# Nanobody mutations at the interface with a DUF5679 protein

A tryptophan on a beta strand was the most distinctive residue of this site, set among charged and polar side chains next to a helix. The target was a DUF5679 domain-containing protein from Pseudomonadota, and the binder was a nanobody (VHH). All structures and effects on binding were computed by a predictive model, and none was measured.

Target sequence: MVMESLPTFTKPASQRWESIPADIRQRLLSNVWCGQCRHETTITNFSGTIKGGDLLLVGKCAECRSDVARVIEGS

Starting nanobody: QLQLVESGGGLVQAGGSLRLSCTASGSTVSMGWFRQGPGKEREFVAYINFIFGEIYYADSVKGRFTISRDNAKNTLYLQMNSLKSEDTAVYYCAARPDEDSHRLVWGKGTRVTVSS

Here is the predicted structure of the unmutated complex.
């Protein structure tokens, strides 16, 4: 599925995100470390950028609303 | 209902080693160890995500403790080396039963006492 409509993604980040199979994307979103909860959570209200060749997702913990991030390493 | 059973706690001299085990009664997507020392709040020790194989350690234990899993036995391990008196605590196993779960399931804990 093409994911061109995410308003908070840079174009390079959107292209990288779209290259990941949809089932893997969903697992990445629901397995984000939250330092406040001290376990994985679902990231919400997130944005995407490329940082150092890696895809960086930044958003909020679905449980406690603290800031969370996920790095998806480039290959 | 997922249940977690810890074992392996005991009395050990400083500098020694101990291995904790936690057997889960059902499937889990991630598991970890937390501990509560005397008069202290429960603190994070180590955690492993089974979906992506990601492992997290508290700074206070990094390099001394190793978390691992035996999939065949549905058992999580914590290998504790170079133990210090500060490691004295009740150690709790915790797990996420599925990817939709935002809440940990907890074991009853196993006591570790490190004597100087």

Residues were numbered sequentially along each chain, without an antibody numbering scheme. At the start, the binder's Phe44, Tyr47 and Tyr56 surrounded that tryptophan, Trp33, while several polar side chains converged on the target's Glu40. Each mutant was built from and compared with the template, meaning the best design up to that point.

## CDR1 beside the target's Glu40

Following S30G, the nanobody was predicted to bind more tightly. The binder's Ser30 had hydrogen bonded to the target's Glu40, whereas glycine made no lasting contact. Elsewhere, the binder's His102 gained a hydrogen bond to the backbone of the target's own Ser30. Removing the side chain may have let the neighbouring CDR3 loop settle against the target. This mutant became the template.

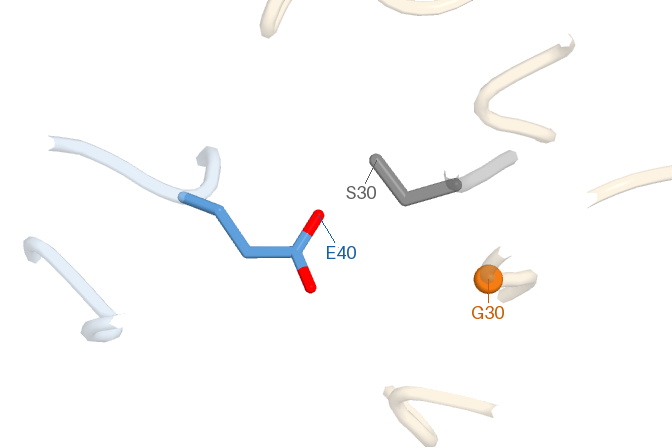
S30G, with the old side chain in gray, the new residue in orange and the target's Glu40 in blue. The close-ups each come from a single predicted structure, whose polar contacts are dashed; the discussion ignores those that don't recur across predictions.

## The aromatic side chains around CDR2

Y56R came next, and predicted affinity worsened sharply. Tyr56, on the strand leaving CDR2, had rested against the target's Trp33, and with arginine there the model found no reliable placement for the nanobody. A flexible, charged chain was probably a poor substitute for a ring beside the indole.

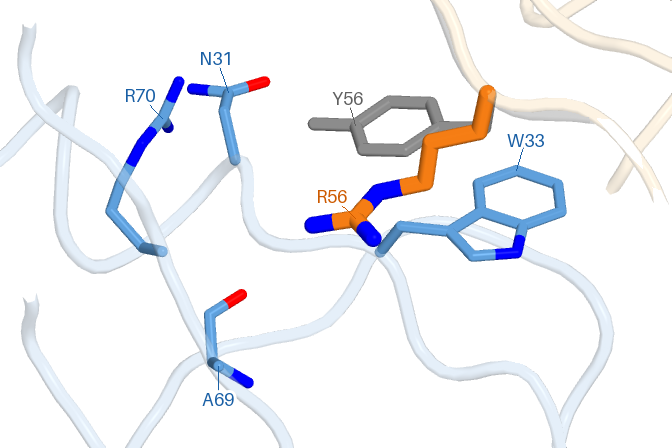
Y56R laid onto the template's pose, with target residues Asn31, Trp33, Ala69 and Arg70.

The model suggested that F52I left affinity far lower than before. Phe52 in CDR2 had lain against the target's Arg27 and Leu28 in the helix and Asn31 just beyond it. The isoleucine mutant had no well-defined binding mode. Since isoleucine is also hydrophobic, the patch seemed to need the reach or flat face of the ring.

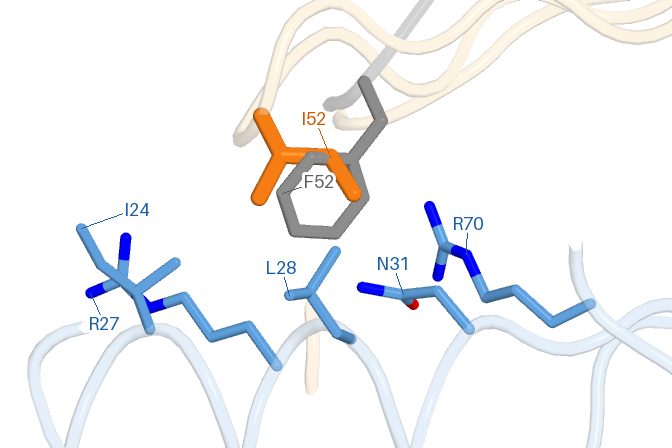
F52I among target residues Ile24, Arg27, Leu28, Asn31 and Arg70.

## CDR3 and CDR2 along the target's helix and strand

The predicted consequence of H102R was greatly weakened binding. His102 in CDR3 had hydrogen bonded to the backbone of the target's Ser30 and sat against Glu40 and Thr41. Arginine only grazed the target's His39, Glu40, Thr41 and Glu63, and the binder's Ile51 replaced Phe52 against target Asn31. Despite the nearby acids, a positive charge apparently could not make up for the fit of the compact imidazole.

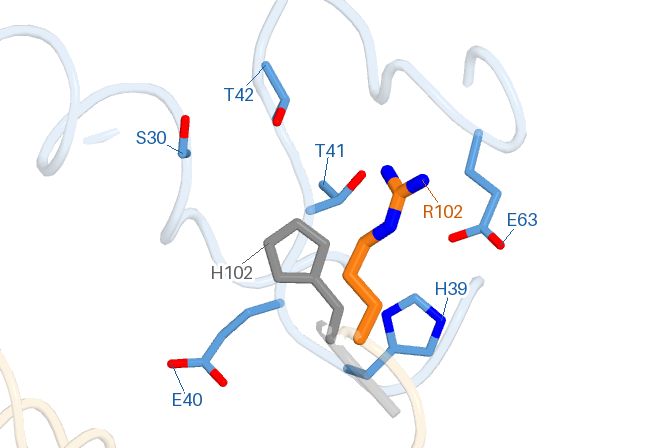
H102R with target residues Ser30, His39, Glu40, Thr41 and Glu63.

The computed affinity of F52N, set against the template, came out far behind. Where phenylalanine had covered the target's Arg27, Leu28 and Asn31, asparagine left the model unsure how the chains met. A small polar amide would offer little to the leucine or to the aliphatic stem of the arginine.

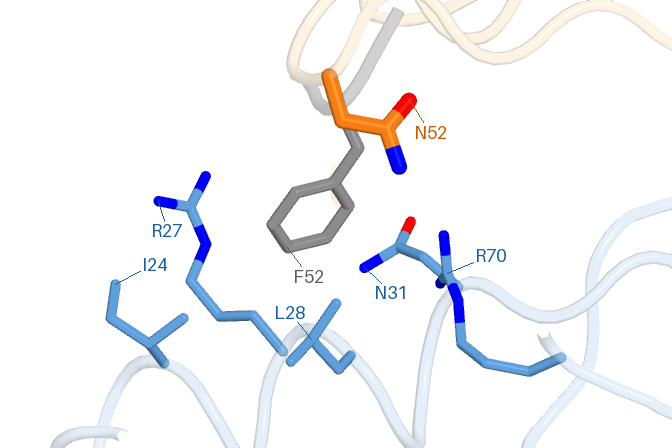
F52N overlaid on the template's pose, near target residues Arg27, Leu28 and Asn31.

With H102T, the nanobody was expected to bind less tightly, though the loss was smaller than with arginine. Threonine still touched the target's Glu40 but gave up Thr41 and the hydrogen bond to the Ser30 backbone. It was probably too short to span the gap that histidine had bridged.

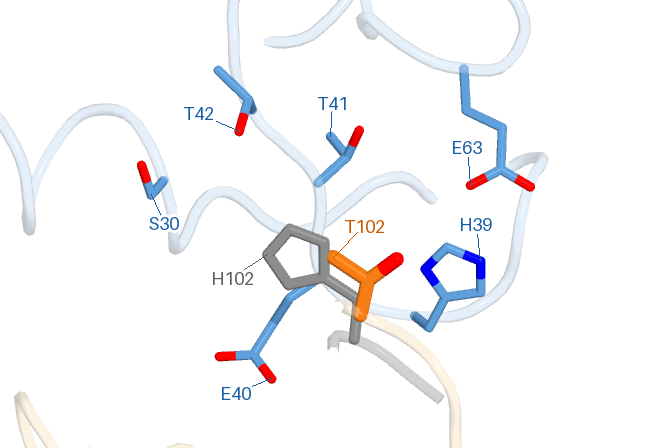
H102T beside target residues Ser30, Glu40 and Thr41.

For P97I, modelled affinity fell steeply. Pro97 in CDR3 had made no persistent contact with the target, yet the isoleucine mutant could not be placed with confidence, so contacts did not explain the result. One possibility was that proline's restricted backbone held the loop in shape for its neighbours.

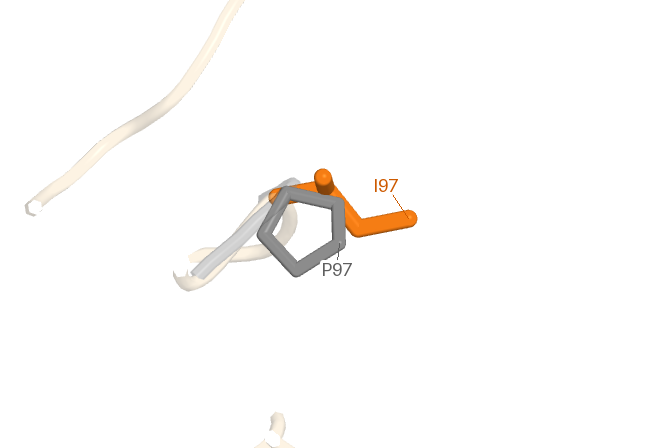
P97I laid onto the template's pose, with no target residue close enough to be drawn.

According to the model, R96Y left affinity much lower. Arg96 in CDR3 had lain against the target's Glu40, formed a salt bridge with it and hydrogen bonded to Asn31. No dependable complex emerged with tyrosine. A neutral ring cannot balance a carboxylate, which suggested that Glu40 needed a positive partner here.

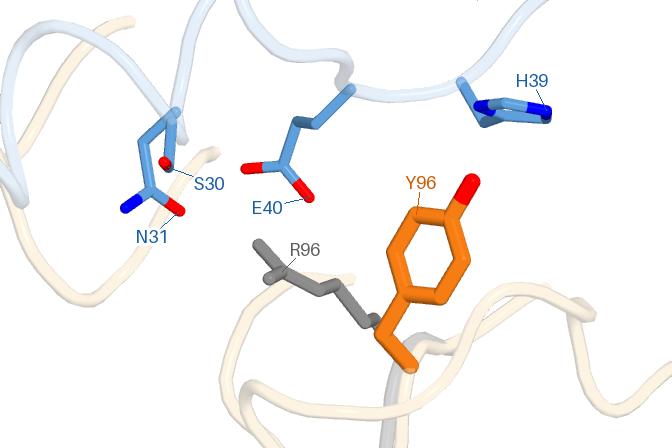
R96Y superimposed on the template's pose, with target residues Ser30, Asn31, His39 and Glu40.

## Around the target's Trp33 and His39

Y47P resulted in severely weakened binding in the prediction. Tyr47, on the strand entering CDR2, had touched the target's Trp33 and Glu40 and hydrogen bonded to the latter. With proline, the nanobody's position became uncertain. Proline removed the ring, the hydroxyl and a backbone NH, so lost contacts and a distorted strand were both plausible causes.

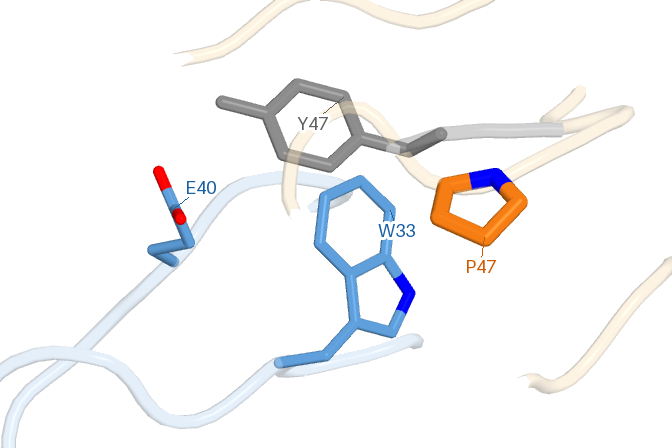
Y47P laid onto the template's pose, next to target residues Trp33 and Glu40.

Against the template, Y56L came out far behind in predicted affinity. Tyrosine had leaned on the target's Trp33, while the leucine mutant gave no convincing arrangement of the complex. Leucine carries no charge, so together with Y56R this pointed to the loss of the tyrosine side chain as the shared problem.

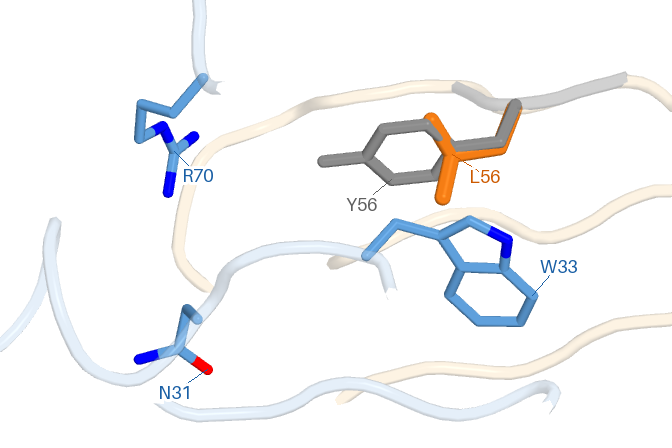
Y56L overlaid on the template's pose, with target residues Asn31, Trp33 and Arg70.

After L104F, the nanobody was predicted to hold the target more tightly. At this position late in CDR3, both leucine and phenylalanine lay against the target's His39. The adjacent binder residue, Arg103, gained a hydrogen bond to His39 and a salt bridge with target Glu63, while the binder's Phe52 and Arg96 lost their close packing with target Asn31 and Glu40, respectively. The ring may have suited the flat imidazole and helped orient Arg103. The template now carried S30G/L104F.

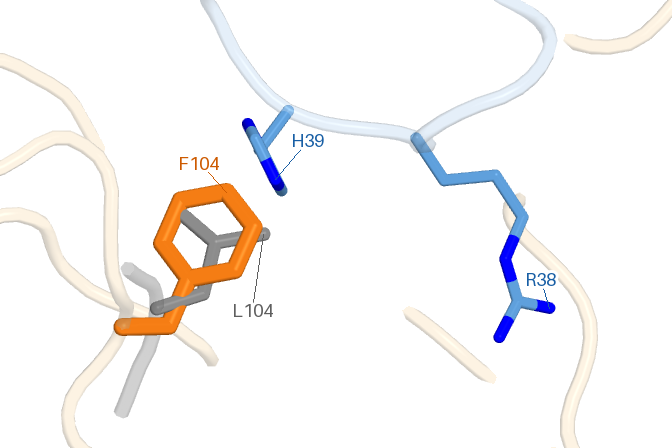
L104F beside target residues Arg38 and His39.

Y56W was tried on this template, and computed affinity worsened greatly. Tyrosine's contact with the target's Trp33 gave way to a complex that the model could not settle. An aromatic ring alone therefore seemed insufficient. The larger indole may have been too bulky, and all three replacements were consistent with a space that closely fitted tyrosine.

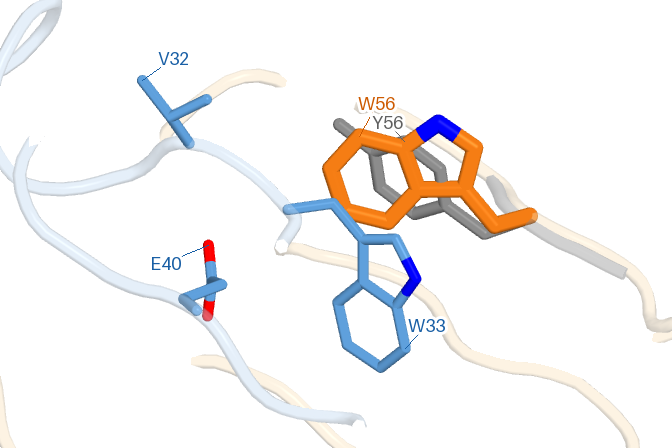
Y56W laid onto the template's pose, with target residues Val32, Trp33 and Glu40.

The model indicated that Y47P, repeated on the S30G/L104F template, again left affinity far lower. Tyrosine had still linked the target's Trp33 and Glu40, and proline again yielded no trustworthy placement. The added CDR3 contacts apparently could not compensate.

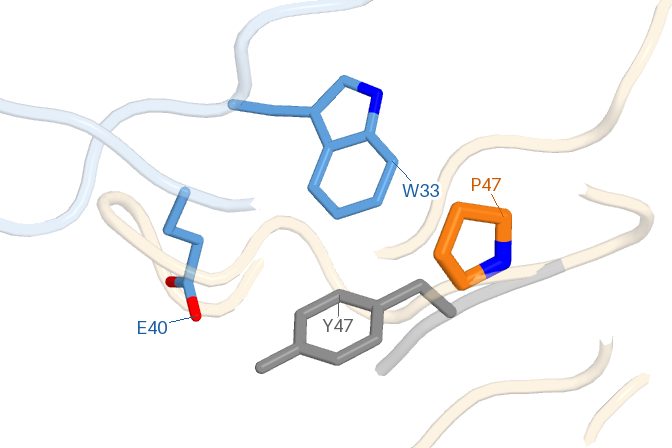
Y47P superimposed on the S30G/L104F template's pose, with target residues Trp33 and Glu40.

The modelled effect of R103Y was much weaker binding. Arg103 had hydrogen bonded to the target's His39 and paired with Glu63, whereas tyrosine held no stable contact. The binder's His102 traded its hydrogen bond to the target's Ser30 backbone for one to the Glu40 backbone, and both it and the binder's Asn49 lost packing against Glu40. New contacts from binder Phe52 to target Arg70 and from binder Arg96 to Glu40 did not offset these losses. The charge pair with Glu63 probably helped anchor the loop.

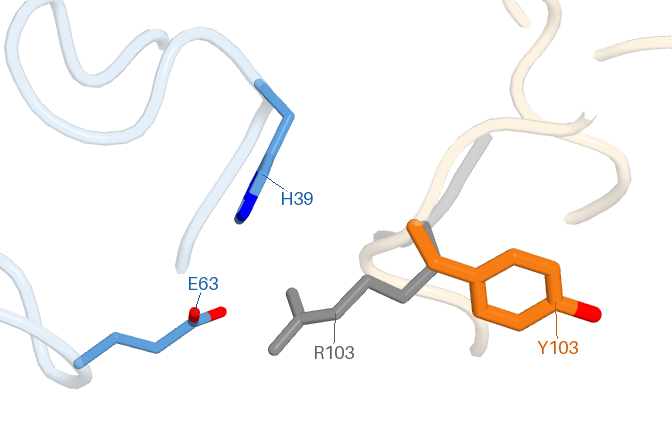
R103Y with target residues His39 and Glu63.

## The CDR2 tip near the target's Leu28 and Arg70

In predicted affinity, F52L trailed the template by a wide margin. Phenylalanine had contacted the target's Arg27 and Leu28, while leucine contacted Leu28 and Asn31. The binder's Ile51 took up contact with Arg27, its Asn49 gained a hydrogen bond to Asn31 but lost packing against target Glu40, and its Arg96 regained packing there. Even this mild substitution rearranged the interface, and like isoleucine and asparagine it implied that the phenyl ring mattered.

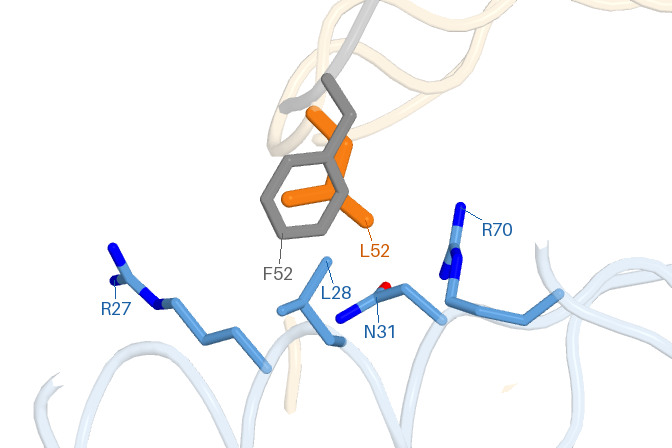
F52L among target residues Arg27, Leu28, Asn31 and Arg70.

Following E54D, tighter binding was predicted. Aspartate kept the salt bridge that glutamate had made from CDR2 to the target's Arg70. The binder's Asn49 gained a hydrogen bond to target Asn31, its Phe52 touched Asn31 again, and its His102 added a hydrogen bond to the target's Glu40 backbone. Framework Phe44 lost contact with target Arg38. Holding the same charge on a shorter chain may have drawn CDR2 closer, and the mutation was kept.

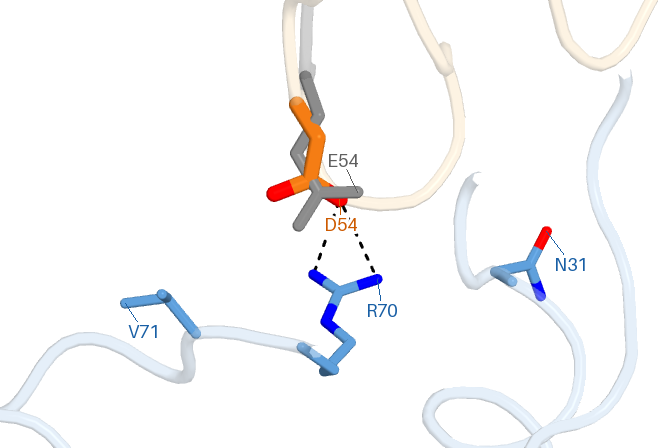
E54D with target residues Asn31, Arg70 and Val71.

## The interface as a whole

The best design of the series was S30G/E54D/L104F. It had a confidently modelled interface and was predicted to bind far better than the starting nanobody.

Final nanobody: QLQLVESGGGLVQAGGSLRLSCTASGSTVGMGWFRQGPGKEREFVAYINFIFGDIYYADSVKGRFTISRDNAKNTLYLQMNSLKSEDTAVYYCAARPDEDSHRFVWGKGTRVTVSS

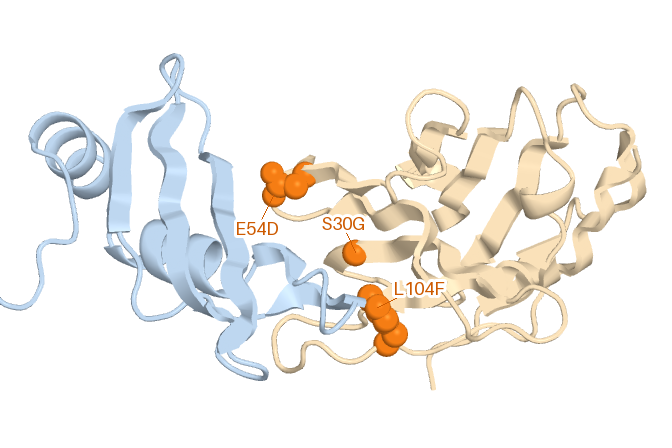
The final complex, with the target in pale blue, the binder in pale orange and the side chains that differ from the start as orange spheres.

The predictions favored aromatic side chains of particular shapes on the binder: tyrosines at 47 and 56 around the target's Trp33, phenylalanine at 52 against Arg27, Leu28 and Asn31, and phenylalanine at 104 against His39 and, in the final complex, Trp33. The binder's Phe34, Arg42, Phe44, Asn49 and Glu99 also made contacts but were never varied.

Around those rings, the predictions favored matched charges, with binder Arg96 facing target Glu40, binder Arg103 facing Glu63, and the shorter acid at binder position 54 facing Arg70. They also preferred histidine at 102, which reached the target's backbone, along with glycine at 30 and proline at 97, probably for loop shape.

The changes to avoid, on these predictions, were swapping the rings at 52 and 56 for aliphatic or polar chains, enlarging Tyr56 to tryptophan, and putting proline in the strand at 47. Replacing Pro97 with isoleucine, His102 with arginine or threonine, or either salt-bridging CDR3 arginine with tyrosine was likewise disfavored.